# Refining a minibinder against a DUF3303 protein

The binder covered a largely β-strand surface of its target, a DUF3303 domain-containing protein from unclassified Caldilineaceae. This surface offered a tryptophan-rich strand, an adjoining loop, and hydrophobic side chains interspersed with charged ones.

Target sequence: MMLYKLIITFDARDGEAGAGQRFFAQNIAPLVQGHGRVYVGEIWWTMWGEIPQFLGGIIAEGSADALRELVRTDRWQKLWEEFKSLVDNLSLRLVQEEV

Starting minibinder, 94 residues: MKKASMEVEKEDGSTLTIEVELEEEGDEPRINIKIIDSSGNEDEYSGPLLDDEKIALVDLKMVLKELVEWYKIKDPNVEEKIKNVIEKMRKLLE

The predicted pose of the binder on its target:
Amino acid sequence: MMLYKLIITFDARDGEAGAGQRFFAQNIAPLVQGHGRVYVGEIWWTMWGEIPQFLGGIIAEGSADALRELVRTDRWQKLWEEFKSLVDNLSLRLVQEEV
Amino acid sequence: MKKASMEVEKEDGSTLTIEVELEEEGDEPRINIKIIDSSGNEDEYSGPLLDDEKIALVDLKMVLKELVEWYKIKDPNVEEKIKNVIEKMRKLLE
């Protein structure tokens, strides 16, 4: 069985340290939980270094179809554009690993 | 306290300590990861312990592999070190 994960990363803007994290929690996570066959795996942040300041994971088991459907919805696309306006370097990557 | 750790080399030659901890305190179990550099700076990551043990360990492996890329780890033994951390965590989940 394959485990699929969408990895979301971004950097906070000066003076807006919590805006991206709050947006994820208030908008992205509920959409994920309501979509079906996907779930939020982890939420990460970092204080230093040259890496992204925030990382979130959205997980699907067995197939990536539910993840692909999620990101193609009008709701996701509208939220993603708003997310881009709140943070720097917003990125989305799909990765996979055999269980 | 249930944890496993590894020391890895970055491409600049400095070392990082990566500690993985199973946190069972509170309402639900969690996996915590600390990244500690040679100056004592710490990054912290946290996520829920997924219900299925096999899936939780694969997810942890995926996270550790991402950290290798993000922290620019160039350690010739990193794959073996990750494997050992995963095996230690597997035993702790038994």

The binder's fourth strand ran along target residues Ile43 to Trp48, while its first helix lay across the sheet, forming salt bridges with target Lys5, Arg93 and Glu97. All structures and binding effects described here came from computational prediction, not from experiment.

## Round 1

I33Q+V58S+Y71D produced a large predicted loss against the starting design, which remained the running best. Originally, Ile33 met target Trp44, Val58 met target Leu3 and Glu97 to Val99, and Tyr71 met target Trp48 and Ile51. The variant could not be placed reliably, plausibly because polar replacements removed hydrophobic surface.

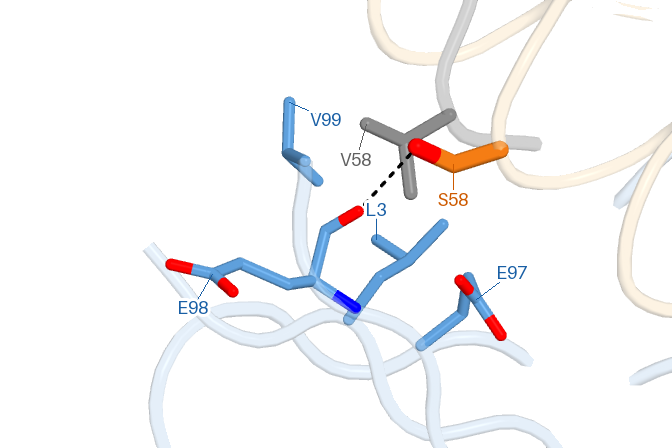
V58S, with the old side chain in gray, the new in orange, and target Leu3, Glu97, Glu98 and Val99 in blue. Dashes in these pictures mark polar contacts in a single prediction; the discussion ignores those that don't recur across predictions.

## Round 2

I33L+L50M was predicted to be tolerated but brought no gain and was not kept. Leu33 preserved the contact with target Trp44, as suits a similar hydrophobe. Loop position 50 exchanged target Tyr39 for target Glu42, adding a backbone hydrogen bond.

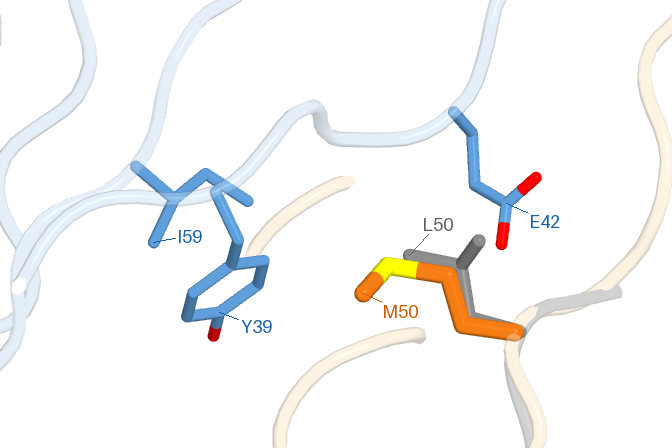
L50M near target Tyr39, Glu42 and Ile59, with the old binder overlaid on the new pose.

## Round 3

K61H made predicted binding much weaker and was discarded. Lys61 had rested against target Glu97 in a salt bridge; with histidine, no dependable binding arrangement emerged. Shorter and mostly uncharged, histidine probably could not replace that pairing.

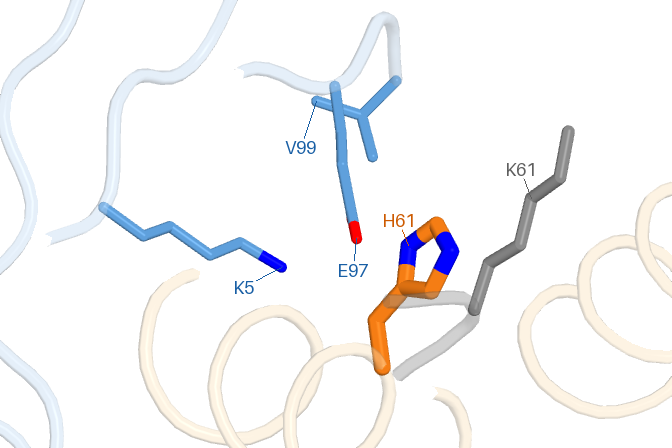
K61H beside target Lys5, Glu97 and Val99.

## Round 4

D43S+E44L+Y45M was superior by the score and became the running best. Ser43 gave up the aspartate's hydrogen bonds to target Met47 and Trp48. However, position 44, formerly just grazing target Trp45, now lay against Met47 and Trp48 and bonded to them backbone to backbone. Position 45 moved from target Trp44 to Ile51. Improved strand pairing may explain the gain, though no edit can be credited alone.

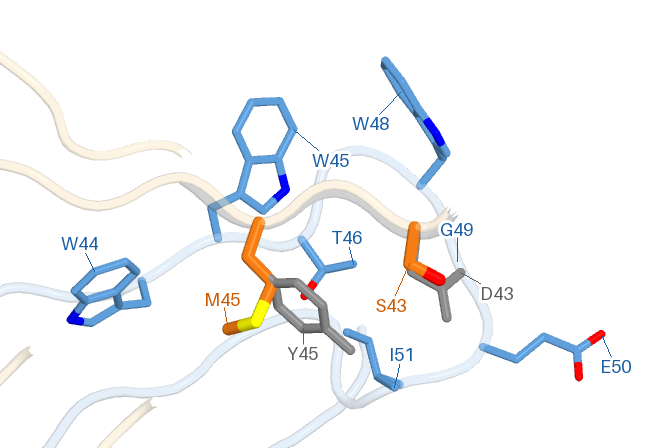
D43S+Y45M near target Trp44, Trp48 and Ile51, with the old binder overlaid on the new pose.

## Round 5

M45R+I55F+E69D was expected to reduce affinity sharply and was dropped. Arg45 lost methionine's contact with target Ile51. Phe55 kept target Leu3 and added Tyr39 and Glu61, while Asp69 only brushed target Arg93. Placing a charge at a hydrophobic contact may have outweighed the added packing.

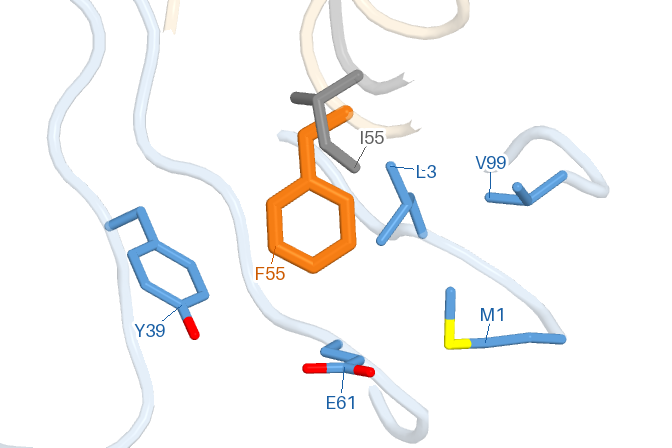
I55F among target Leu3, Tyr39 and Glu61.

## Round 6

S43I+G47W+E69D left predicted binding about level and was not adopted. Replacing residues with marginal contacts, Ile43 reached target Thr46 and Trp48, and Trp47 reached target Glu42; Asp69 stayed unengaged. Binder Ile31 and Ile33 lost target Trp44, and Leu44 lost its backbone bond to target Met47, perhaps cancelling any benefit.

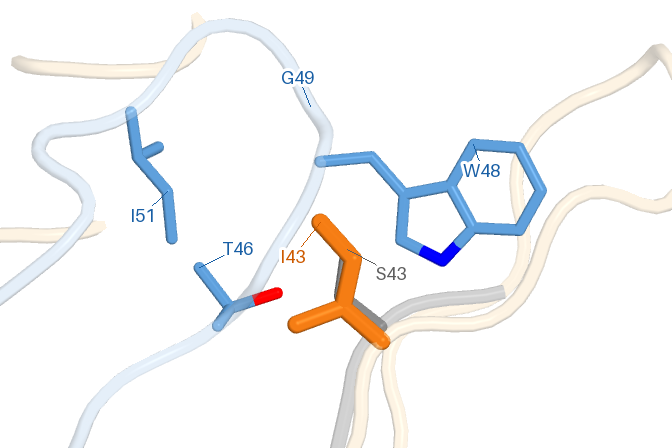
S43I near target Thr46 and Trp48, with the old binder overlaid on the new pose.

## Round 7

S46L gave a predicted gain and was carried forward. Leucine retained serine's backbone hydrogen bond with target Trp45 and added contact with target Met47. The larger nonpolar side chain probably helped by covering that methionine while preserving the strand pairing.

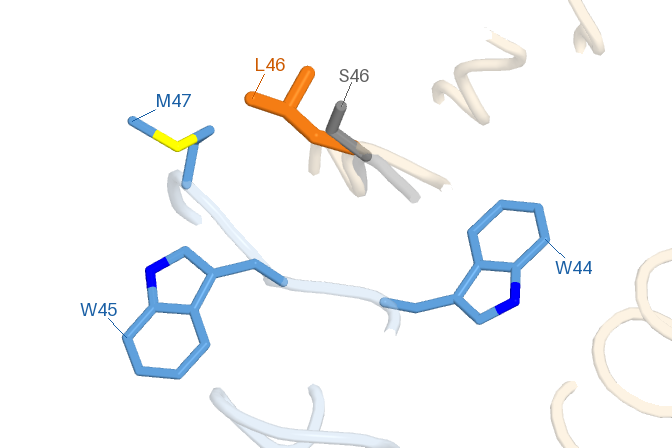
S46L beside target Trp44, Trp45 and Met47.

## Round 8

V58A+D59L+M89I was far inferior by the score and was rejected. Asp59 had formed a salt bridge with target Lys5 and a hydrogen bond with target Trp44. Leucine touched target Glu42 and Ile59, but its side chain could supply neither polar interaction. The smaller Ala58 lost target Leu3, and position 89 remained outside the interface.

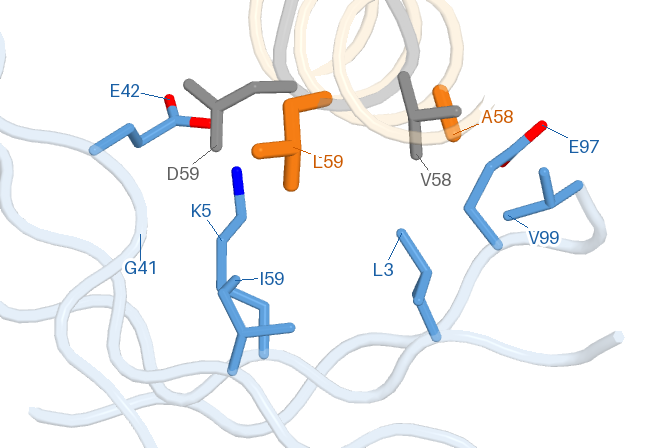
V58A+D59L near target Leu3, Lys5, Glu42 and Ile59.

## Round 9

D51E+V58A+D59L was predicted to be highly damaging, so the running best stood. Position 51 engaged the target neither before nor after. Ala58 only skimmed target Leu3 and Val99, and Leu59 again sacrificed the aspartate's polar bonds, making the helix edits the likelier causes.

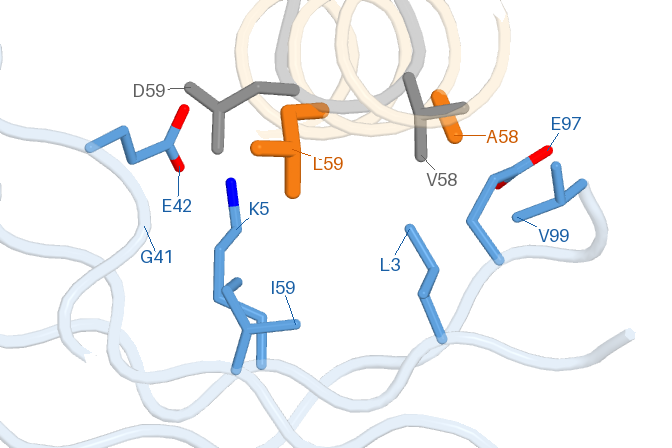
V58A+D59L with target Leu3, Lys5 and Val99.

## Round 10

With D59L+E66Q, predicted binding was weaker, and neither edit was kept. Leu59 traded its links to target Lys5 and Trp44 for broader packing. Gln66 lost glutamate's salt bridge to target Arg93 and most of its contact with target Ile7. Binder Glu69 paired with Arg93 instead, possibly softening the loss.

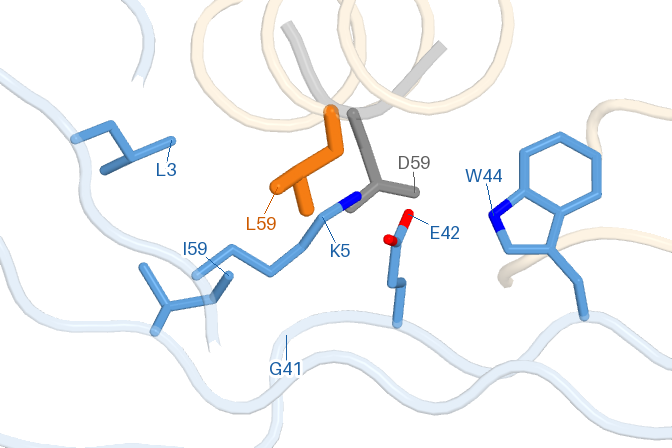
D59L among target Leu3, Lys5, Glu42, Trp44 and Ile59.

## Round 11

I33S+E42K+E69D brought a large predicted loss and was set aside. Ser33 no longer reached target Trp44. Binder Glu42 had hydrogen-bonded to target Trp48, whereas Lys42 did so through its backbone. Asp69 gained a salt bridge with target Arg93, apparently too little to offset the changes around the tryptophans.

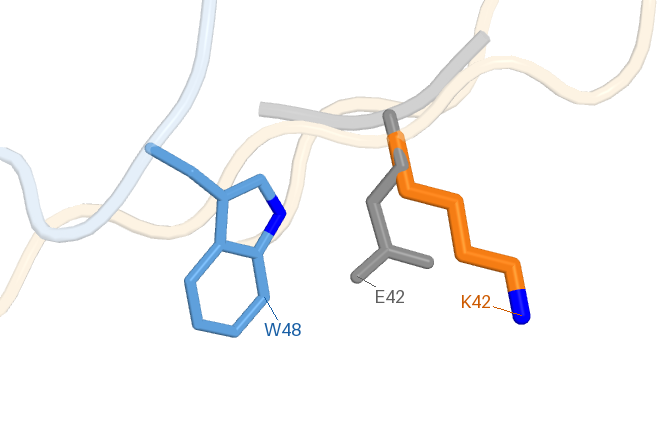
E42K beside target Trp48.

## Round 12

K10L+I35M+M89I was predicted to be advantageous and became the running best. Positions 10 and 89 had no consistent target partner, and position 35 only grazed target Ile51 before and after. Binder Glu66 added packing against target Arg93, but the contacts do not readily explain the gain.

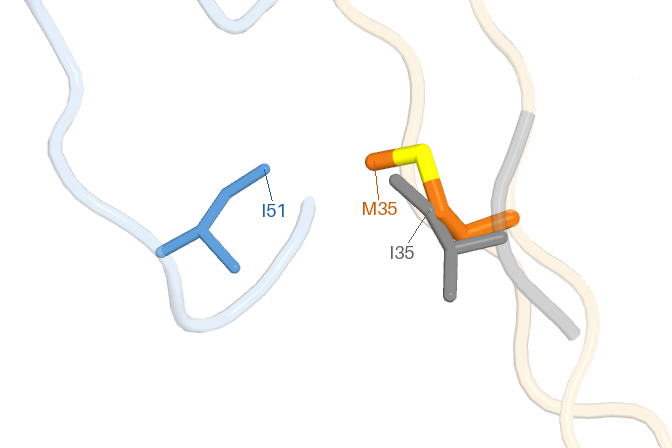
I35M near target Ile51.

## Round 13

N32A+E53H was expected to enhance affinity and was retained. Neither position maintained contact with the target, so any effect was presumably indirect. Binder Ser43, Met45 and Leu50 gained contacts with target Ile51, Leu55 and Glu42, respectively, while others lapsed, including that of binder Leu60 with target Trp44.

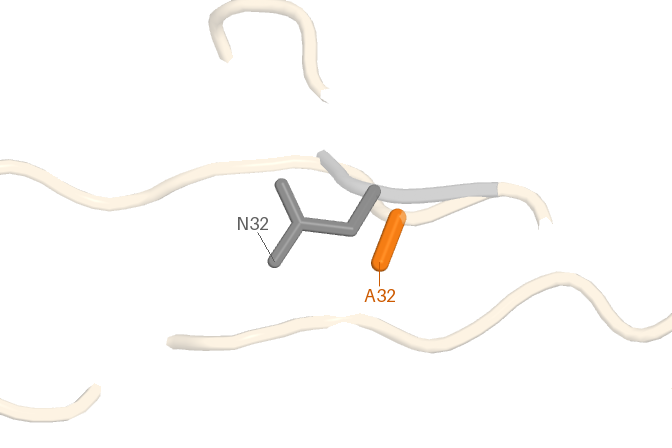
N32A, with no target residue close enough to draw.

## Round 14

V58A+D59L+E66Q made predicted binding far weaker and was discarded. Ala58 lost target Leu3, Leu59 lost the bonds to target Lys5 and Trp44, and Gln66 lost the salt bridge to target Arg93. Binder Glu69 again paired with that arginine, without rescuing the design.

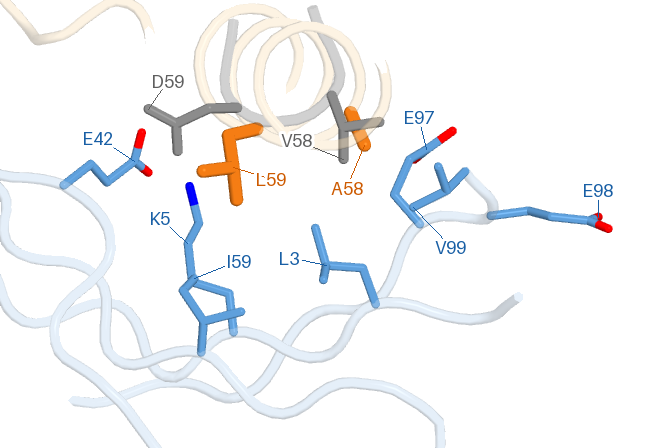
V58A+D59L beside target Leu3, Lys5, Glu42 and Val99.

## Round 15

A large predicted loss followed V58A+D59L+K91R, leaving the running best unchanged. Position 91 stayed off the interface. Ala58 held target Val99 but not Leu3, and Leu59 again replaced polar bonds with packing against target Glu42 and Ile59, seemingly a poor exchange.

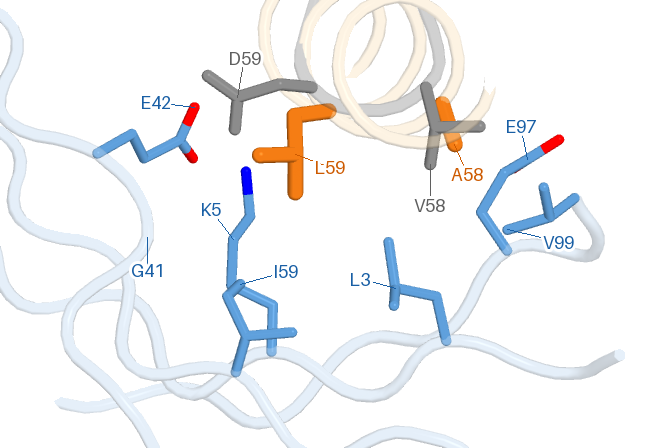
V58A+D59L with target Leu3, Lys5, Ile59 and Val99.

## Round 16

S43V was far inferior by the score and was rejected. Serine had contacted target Ile51, whereas valine merely brushed target Trp48 and Gly49. The binder shifted, and the backbone bond to target Met47 passed from Leu44 to Met45. The branched side chain may have disturbed strand alignment, although branching alone is an incomplete explanation: isoleucine was tolerated here in round 6, in a different sequence context.

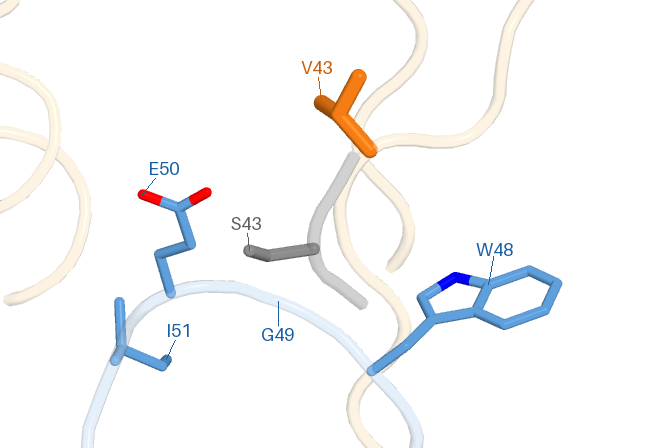
S43V near target Trp48, Gly49, Glu50 and Ile51.

## Round 17

S39E+D59L was expected to reduce affinity greatly and was not kept. Loop position 39 had no lasting target contact in either form. Leu59 met target Leu3, Glu42 and Ile59 but lost the bonds to Lys5 and Trp44. With binder Val58 intact, this strengthened the inference that replacing Asp59 was itself costly.

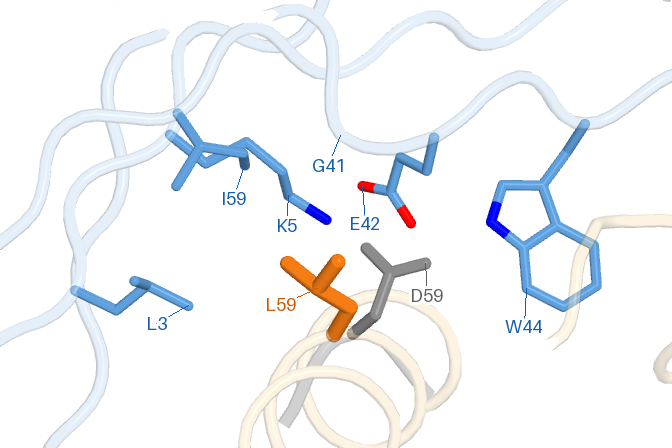
D59L among target Leu3, Lys5, Trp44 and Ile59.

## The final design

The overall best design came from round 13 and was far superior to the start by the score. It carried K10L+N32A+I35M+D43S+E44L+Y45M+S46L+E53H+M89I, and its interface was predicted with confidence.

Final sequence: MKKASMEVELEDGSTLTIEVELEEEGDEPRIAIKMIDSSGNESLMLGPLLDDHKIALVDLKMVLKELVEWYKIKDPNVEEKIKNVIEKIRKLLE

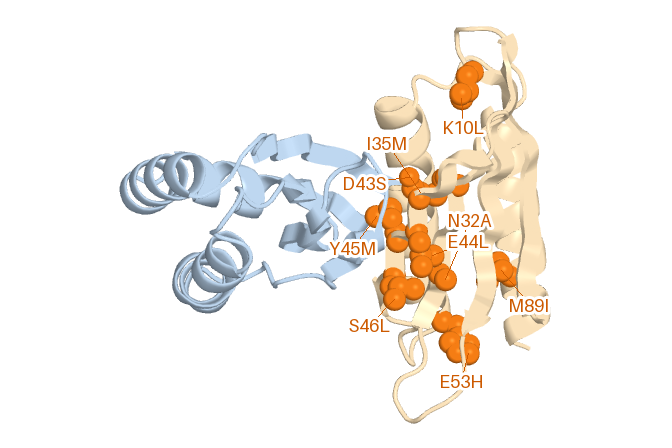
The final complex, with the target in pale blue, the binder in pale orange, and side chains changed from the start as orange spheres.

## What this target wants from a binder

The predictions favored a binder strand combining backbone pairing with hydrophobic cover. Leu44 and Leu46 paired along target Trp45, Met47 and Trp48, while flexible, nonpolar Met45 reached target Trp44, Ile51 and Leu55. Nearby, aliphatic binder residues 31 and 33 covered target Trp44, binder Glu42 hydrogen-bonded to target Trp48, and small Ser43 met target Ile51.

On the helix, they favored complementary charges: Asp59 for target Lys5, Lys61 and Lys65 for target Glu97, and Glu66 for target Arg93. Binder Val58, Met62 and Val63 supplied nonpolar packing, and aromatic Trp70 and Tyr71 covered target Ile51, though positions 62, 63, 65 and 70 were never varied.

Single edits argued against histidine at binder position 61 and valine at 43. Combined edits suggested avoiding leucine at 59, arginine at 45, smaller residues at 58 and polar residues at 33. In these models, extra packing did not make up for losing a well-placed salt bridge.